Q: The target is a DUF2911 domain-containing protein from Bacteroidota.

Target sequence: MRKILFGLATLLTLTATNIFAQQAAQSPASNATGKIGNANITINYGSPSVKGRVIWGELVPYGKVWRTGANKATTFETDADITVEGQPLKKGKYALFTIPEKNEWTIIFNKTTDQWGAFNYKQDDDVLRVKAKPSASNESVESLKFEVGKNGVTIKWEKIAVSFGVK

Starting binder: MSNREREEELIRAIRKKMKMARDMLAKIIEIMRRIRRARRAGNEEAEEDLLLFLKVMMNEFKELLESIQLDMLALLQVMAEEEDDQ

A model of the two together, with the target as the first chain:
């Protein structure tokens, strides 16, 4: 009996290893953290890869609300009140959506944090919207990356980077 | 976290995601009907916009279904570990 159960546990372990390999091929969960002033910022997101696809205007349509990631909507958490592009944002946890456009992005902080994709996004739940200008980069960033710097947050993917200021 | 707490957390997560999947399916079906109406009306601009939206929604739905499957397999692993602890 114990030897049979030991064999089953080994088989289940091998199966779990295959599942983890499959999940690693799916836009893995990532986070970005940093301190801005007295606020500790934590951003949790799914990190999709380009994989030879056309991103801007196709996979991520212009003018449509985007979860700014993969799987669950990106979350942005601050443990202190901050300002984002000069506008107040109370301490708490928010879903972070964006509306990509060729010349100007909208950065959205939404109070409903537990969302899959942008599927159930409701503008009525937005607590703050700010504008940010995208910039082109020479080198392609294969996997979506958030960075928390001393003065703001930068979103990079493929050949576009977008930053918004935080104080 | 104990296996019992991990099991309960996974069950709650699966149930929540299944509700999301049901809601997403209903919206996807609604968008498909709107595409049909736009096509019948000859409104090519609306049809193309809705098709792009549908493509995004279908990808999000696929990701959710895959996530549910992974949670279910993780639940089986936790349950197998509980049996081995007896």

A: Every structure and outcome here is computed, so the verdicts reflect predicted interfaces rather than measured affinities.

Q: How does the binder fare with M24F/E60N?

A: It scores far below the starting design. Originally, binder M24 rests on target F119, while binder E60 lies against target G117 and hydrogen-bonds with the backbone of that loop at W116, A118 and F119. The variant cannot be placed reliably on the target. A shorter, neutral asparagine may fail to hold the loop, or phenylalanine may crowd it, but this round cannot separate the two.

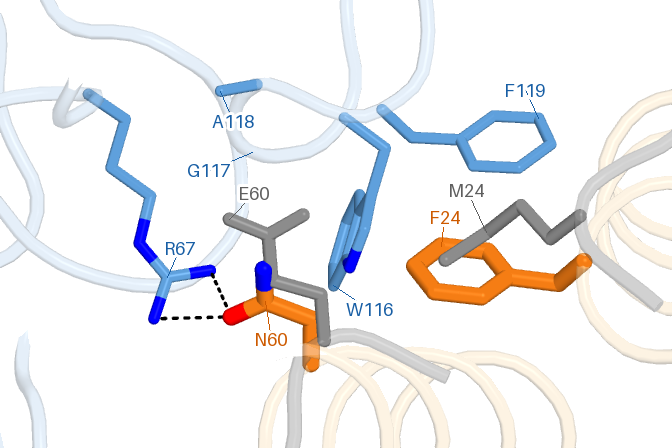
E60N and M24F beside target R67 and W116 to F119, with old side chains gray, new ones orange and target residues blue. These views use one predicted model apiece and draw its polar contacts as dashes; the description keeps to bonds found in a majority of the models.

Q: What about K27I?

A: It underperforms the start by a wide margin in silico. Binder K27 lies against target F119, and with isoleucine no trustworthy complex emerges. Lysine's long, flexible chain may suit the edge of that ring better than a stiff, branched one.

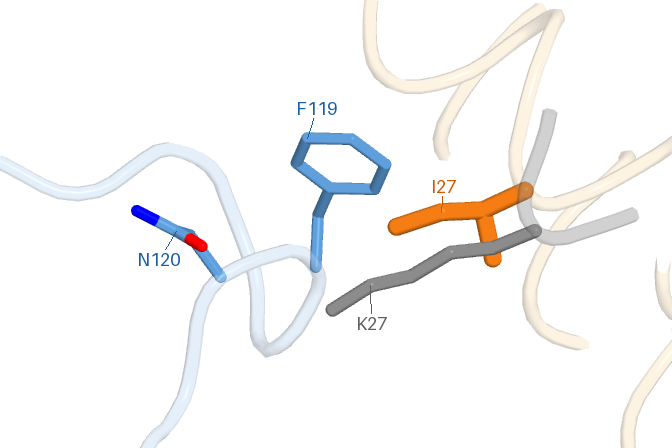
K27I with target F119 and N120.

Q: And M24V?

A: It ranks lower than the start, which remains the working design. Binder M24 contacts target F119, whereas the valine variant has no dependable binding geometry. Valine branches next to the backbone and is a poorer helix former, which could matter in the binder's first helix.

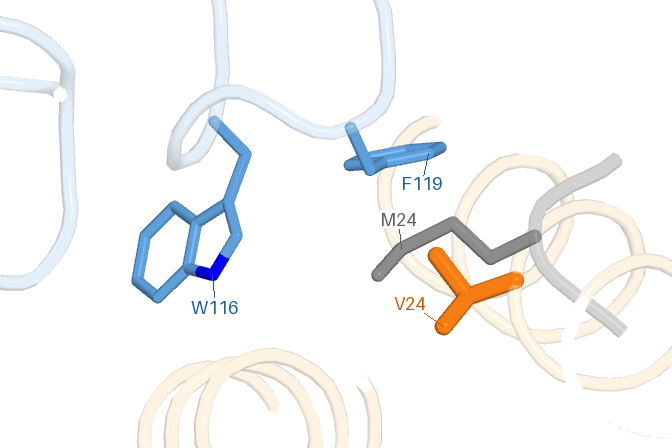
M24V with target W116 and F119.

Q: What does M20W do?

A: It is expected to enhance affinity greatly and becomes the working design. Binder M20 only grazes target W116, but tryptophan spreads across target D114, Q115, W116 and F119. Its broad ring probably covers loop surface that methionine leaves exposed.

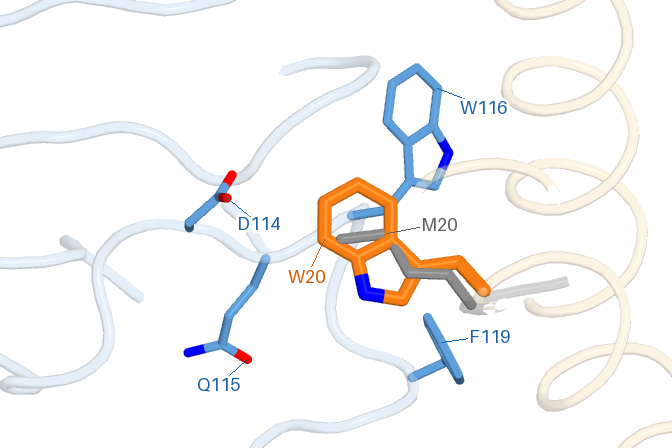
M20W with target D114, Q115, W116 and F119.

Q: How does M57V/E66V/S67F compare with that?

A: It scores above the working design, and all three swaps are kept. On the binder's second helix, V57 contacts target F119 as methionine did. Binder E66 only brushed target Q23 and Q26, while valine sits against target F20 and Q23. Binder F67 retains serine's contact with target W116 and adds target A24 and N71.

Binder L70 and L73 also gain contacts on the target's N-terminal helix, although binder K27 lets go of target F119. More nonpolar packing along that helix is a plausible explanation, but no single swap can take the credit.

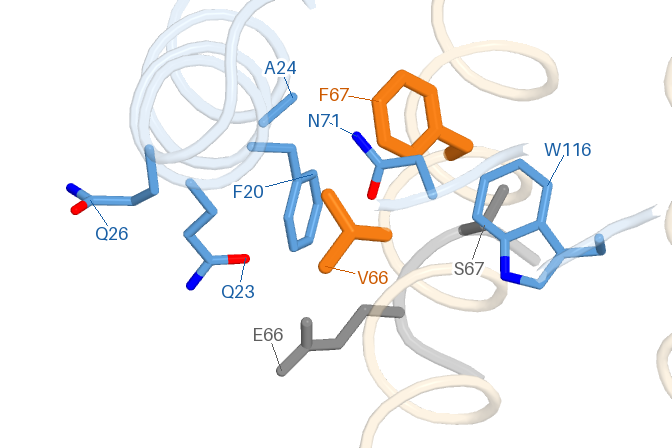
S67F and E66V with target F20, Q23, A24, Q26, N71 and W116.

Q: What happens with E63R?

A: By the model, the binder is far less likely to bind, so the swap is dropped. Binder E63 forms a salt bridge with target R67, hydrogen-bonds to the backbone of target N71 and leans on target W116. Arginine hydrogen-bonds to target N71 and the backbone of target Q23 and A24, but loses the bridge and the W116 contact. Those bonds apparently cannot make up for putting a positive charge near target R67.

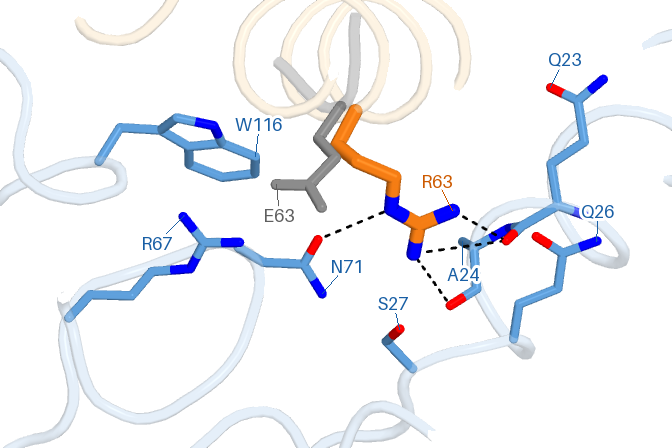
E63R with target Q23, A24, Q26, S27, R67, N71 and W116.

Q: Does D84S change anything?

A: The ranking is about the same, and the working design stands. Binder D84, near the end of the chain, touches target F6, while serine has no lasting partner. That peripheral contact seems dispensable.

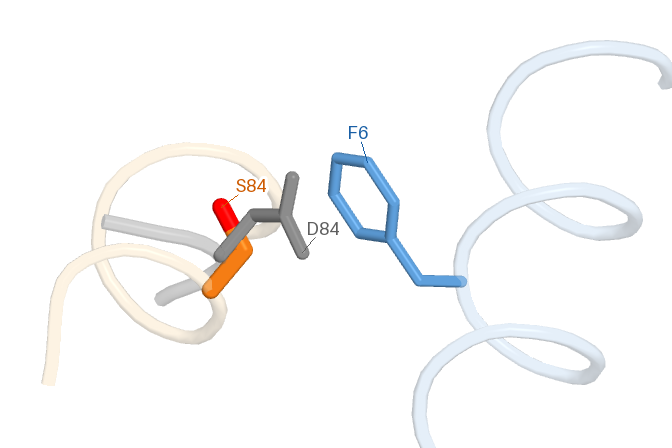
D84S with target F6.

Q: Where does L64I/L70E rank?

A: Lower than the working design, so neither swap stays. Binder I64 still contacts target W116, as leucine did. Binder L70 lay against target T17, F20 and A21, whereas glutamate makes no consistent contact. Binder L73 also loses target T17, and binder E63 loses its bond to target N71. A charge facing a largely nonpolar helix is the likelier cause, though isoleucine could contribute.

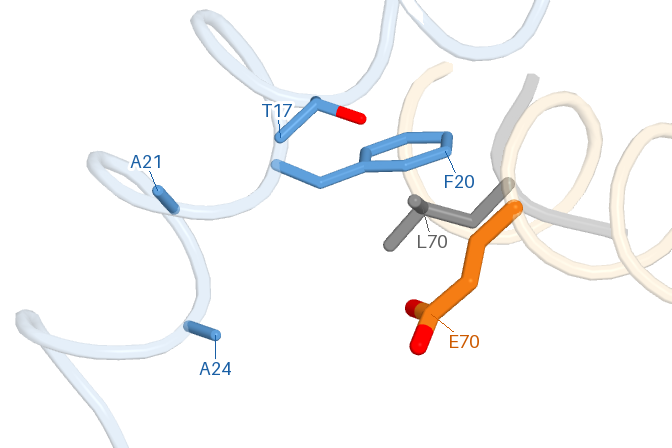
L70E with target T17, F20, A21 and A24.

Q: What comes of D23E/E60D/E63R?

A: The trio is predicted to reduce affinity and is set aside. Binder E23 keeps aspartate's contact with target F119 and adds a hydrogen bond to target N120. Binder D60 retains the backbone bond to target W116 and pairs with target R67, but lacks glutamate's contacts with target G117, A118 and F119. Binder R63 again gives up the salt bridge for bonds to target Q23, A24 and N71. The drop is smaller than with E63R alone, perhaps because D60 takes over the charge pairing, though E23 might also help.

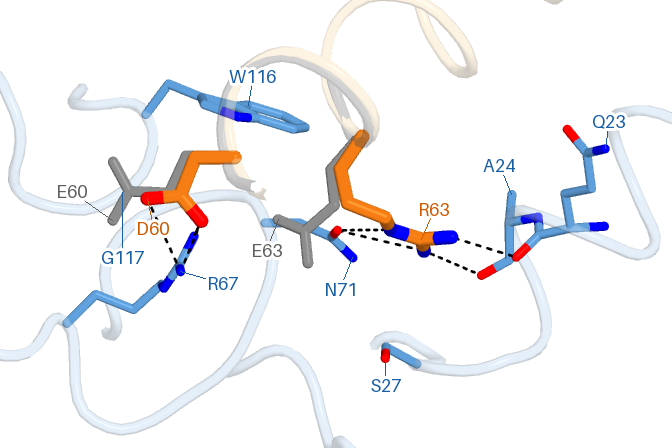
E63R and E60D with target Q23, A24, S27, R67, N71, W116 and G117.

Q: How about L73F?

A: It scores level with the working design and is not adopted. Binder L73 contacts target T13, A16, T17 and F20, and phenylalanine reaches all of these except T17. Either nonpolar side chain appears adequate.

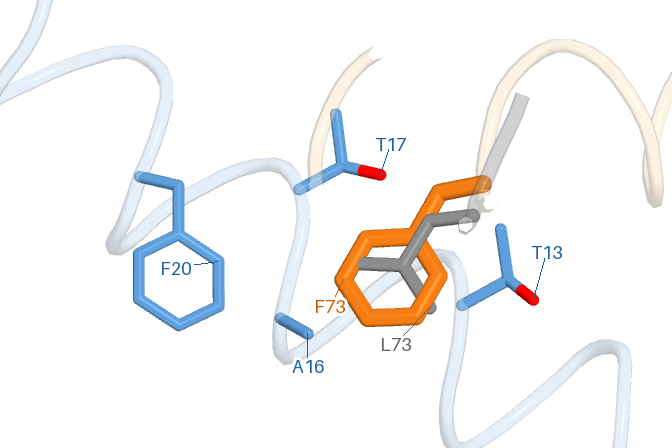
L73F with target T13, A16, T17 and F20.

Q: And D23Q?

A: Predicted affinity is essentially unchanged, so aspartate stays. Both side chains at binder position 23 rest on target F119, suggesting that the negative charge matters little.

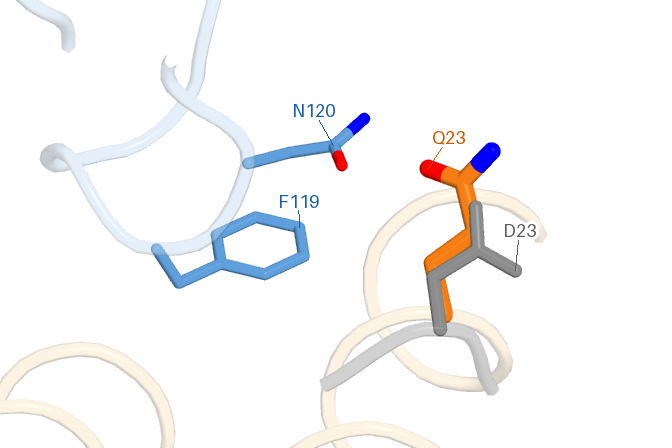
D23Q with target F119 and N120.

Q: What is the effect of A80I/E83L?

A: The pair ranks alongside the working design and is not carried forward. Binder position 80 shifts its contact from target F6 to A9, and binder L83 settles against target F6, which glutamate scarcely reached. Extra nonpolar contact at this end seems to add little.

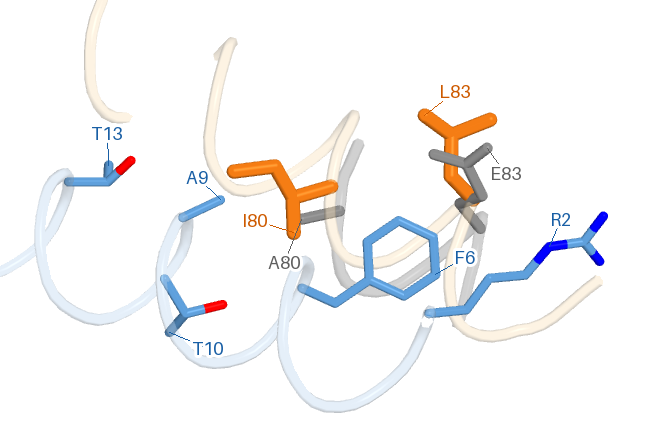
A80I and E83L with target R2, F6, A9, T10 and T13.

Q: How does M24A/F53D do?

A: It outperforms the working design in silico and replaces it. Binder A24 still touches target F119 despite being smaller than methionine. Binder F53 had no stable partner, whereas aspartate lies against target K64 and forms a salt bridge with it. Binder D23 also gains a hydrogen bond to target N120, while binder E60 trades its bond to target F119 for packing. The new charge pair may explain the gain, but so might a compact, helix-friendly alanine, and neither swap appears alone.

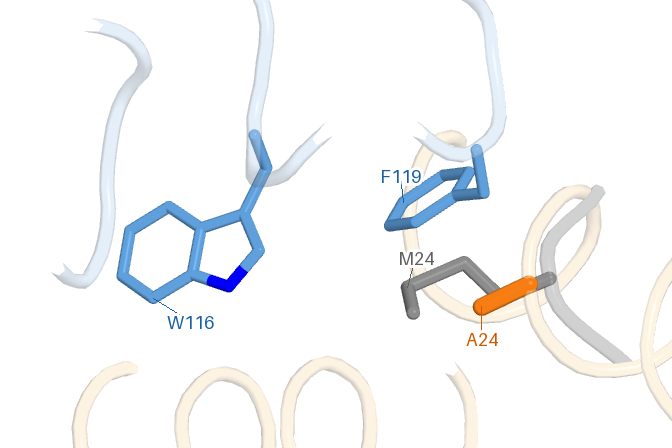
M24A with target W116 and F119.

Q: What does E63S give?

A: It scores below the new working design and is discarded. Serine at binder position 63 hydrogen-bonds to target N71 but loses glutamate's salt bridge with target R67 and its contact with target W116. Binder E60 picks up R67 while releasing target G117 and A118. One glutamate apparently cannot do the work of two.

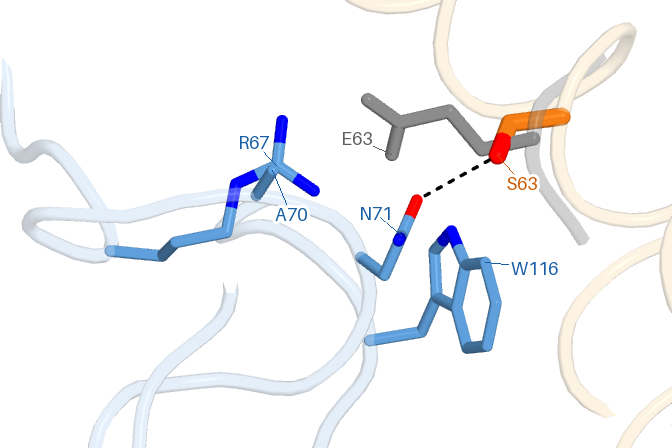
E63S with target R67, A70, N71 and W116.

Q: And E63N?

A: This variant is less likely to bind, by the model, so glutamate stays. Asparagine at binder position 63 holds none of the contacts with target R67, N71 or W116. Binder E60 again turns to R67 and leaves target G117, and binder V56 loses target P61. Polarity alone seems insufficient without glutamate's reach and charge.

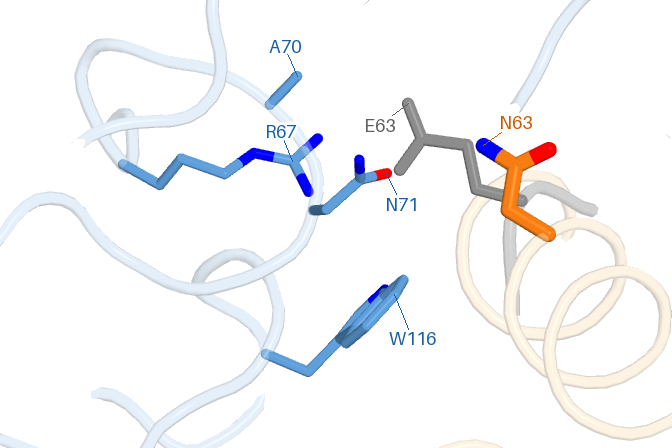
E63N with target R67, A70, N71 and W116.

Q: Which design is best overall?

A: The one carrying M20W/M24A/F53D/M57V/E66V/S67F. It ranks far higher than the start, and its interface is predicted with confidence.

Final binder: MSNREREEELIRAIRKKMKWARDALAKIIEIMRRIRRARRAGNEEAEEDLLLDLKVVMNEFKELLVFIQLDMLALLQVMAEEEDDQ

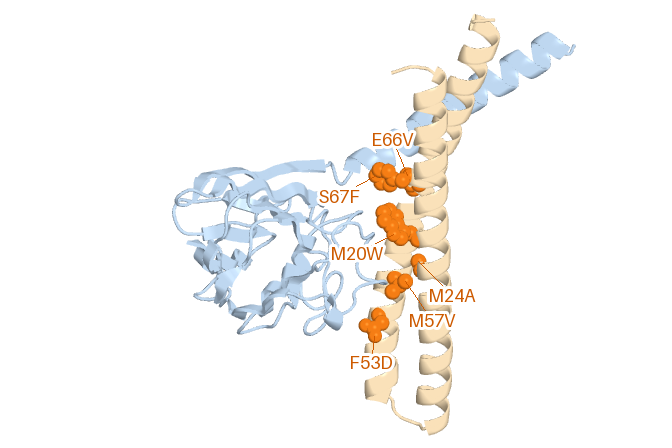
The whole final complex, with the target pale blue, the binder pale orange and side chains that differ from the start as orange spheres.

Q: What does this target want from a binder?

A: The predictions favor covering the target loop from D114 to N120. A large aromatic at binder position 20 gives the clearest gain, with binder L64 and F67 also resting on target W116. Beside target F119, the best design has binder A24 and K27, and the branched replacements valine at 24 and isoleucine at 27 fare poorly.

They also favor glutamate at binder position 63, paired with target R67, since arginine, serine and asparagine all rank lower. Binder E60 holds the loop backbone and looks worth keeping, though it is only ever changed alongside other swaps. Acidic binder residues D49 and D53 complement target K64.

Along the target's N-terminal helix, the favored design presents nonpolar side chains at binder positions 66, 67, 70 and 73, and a charge at 70 is probably best avoided. The swaps tried farther out, at binder positions 80, 83 and 84, make little predicted difference.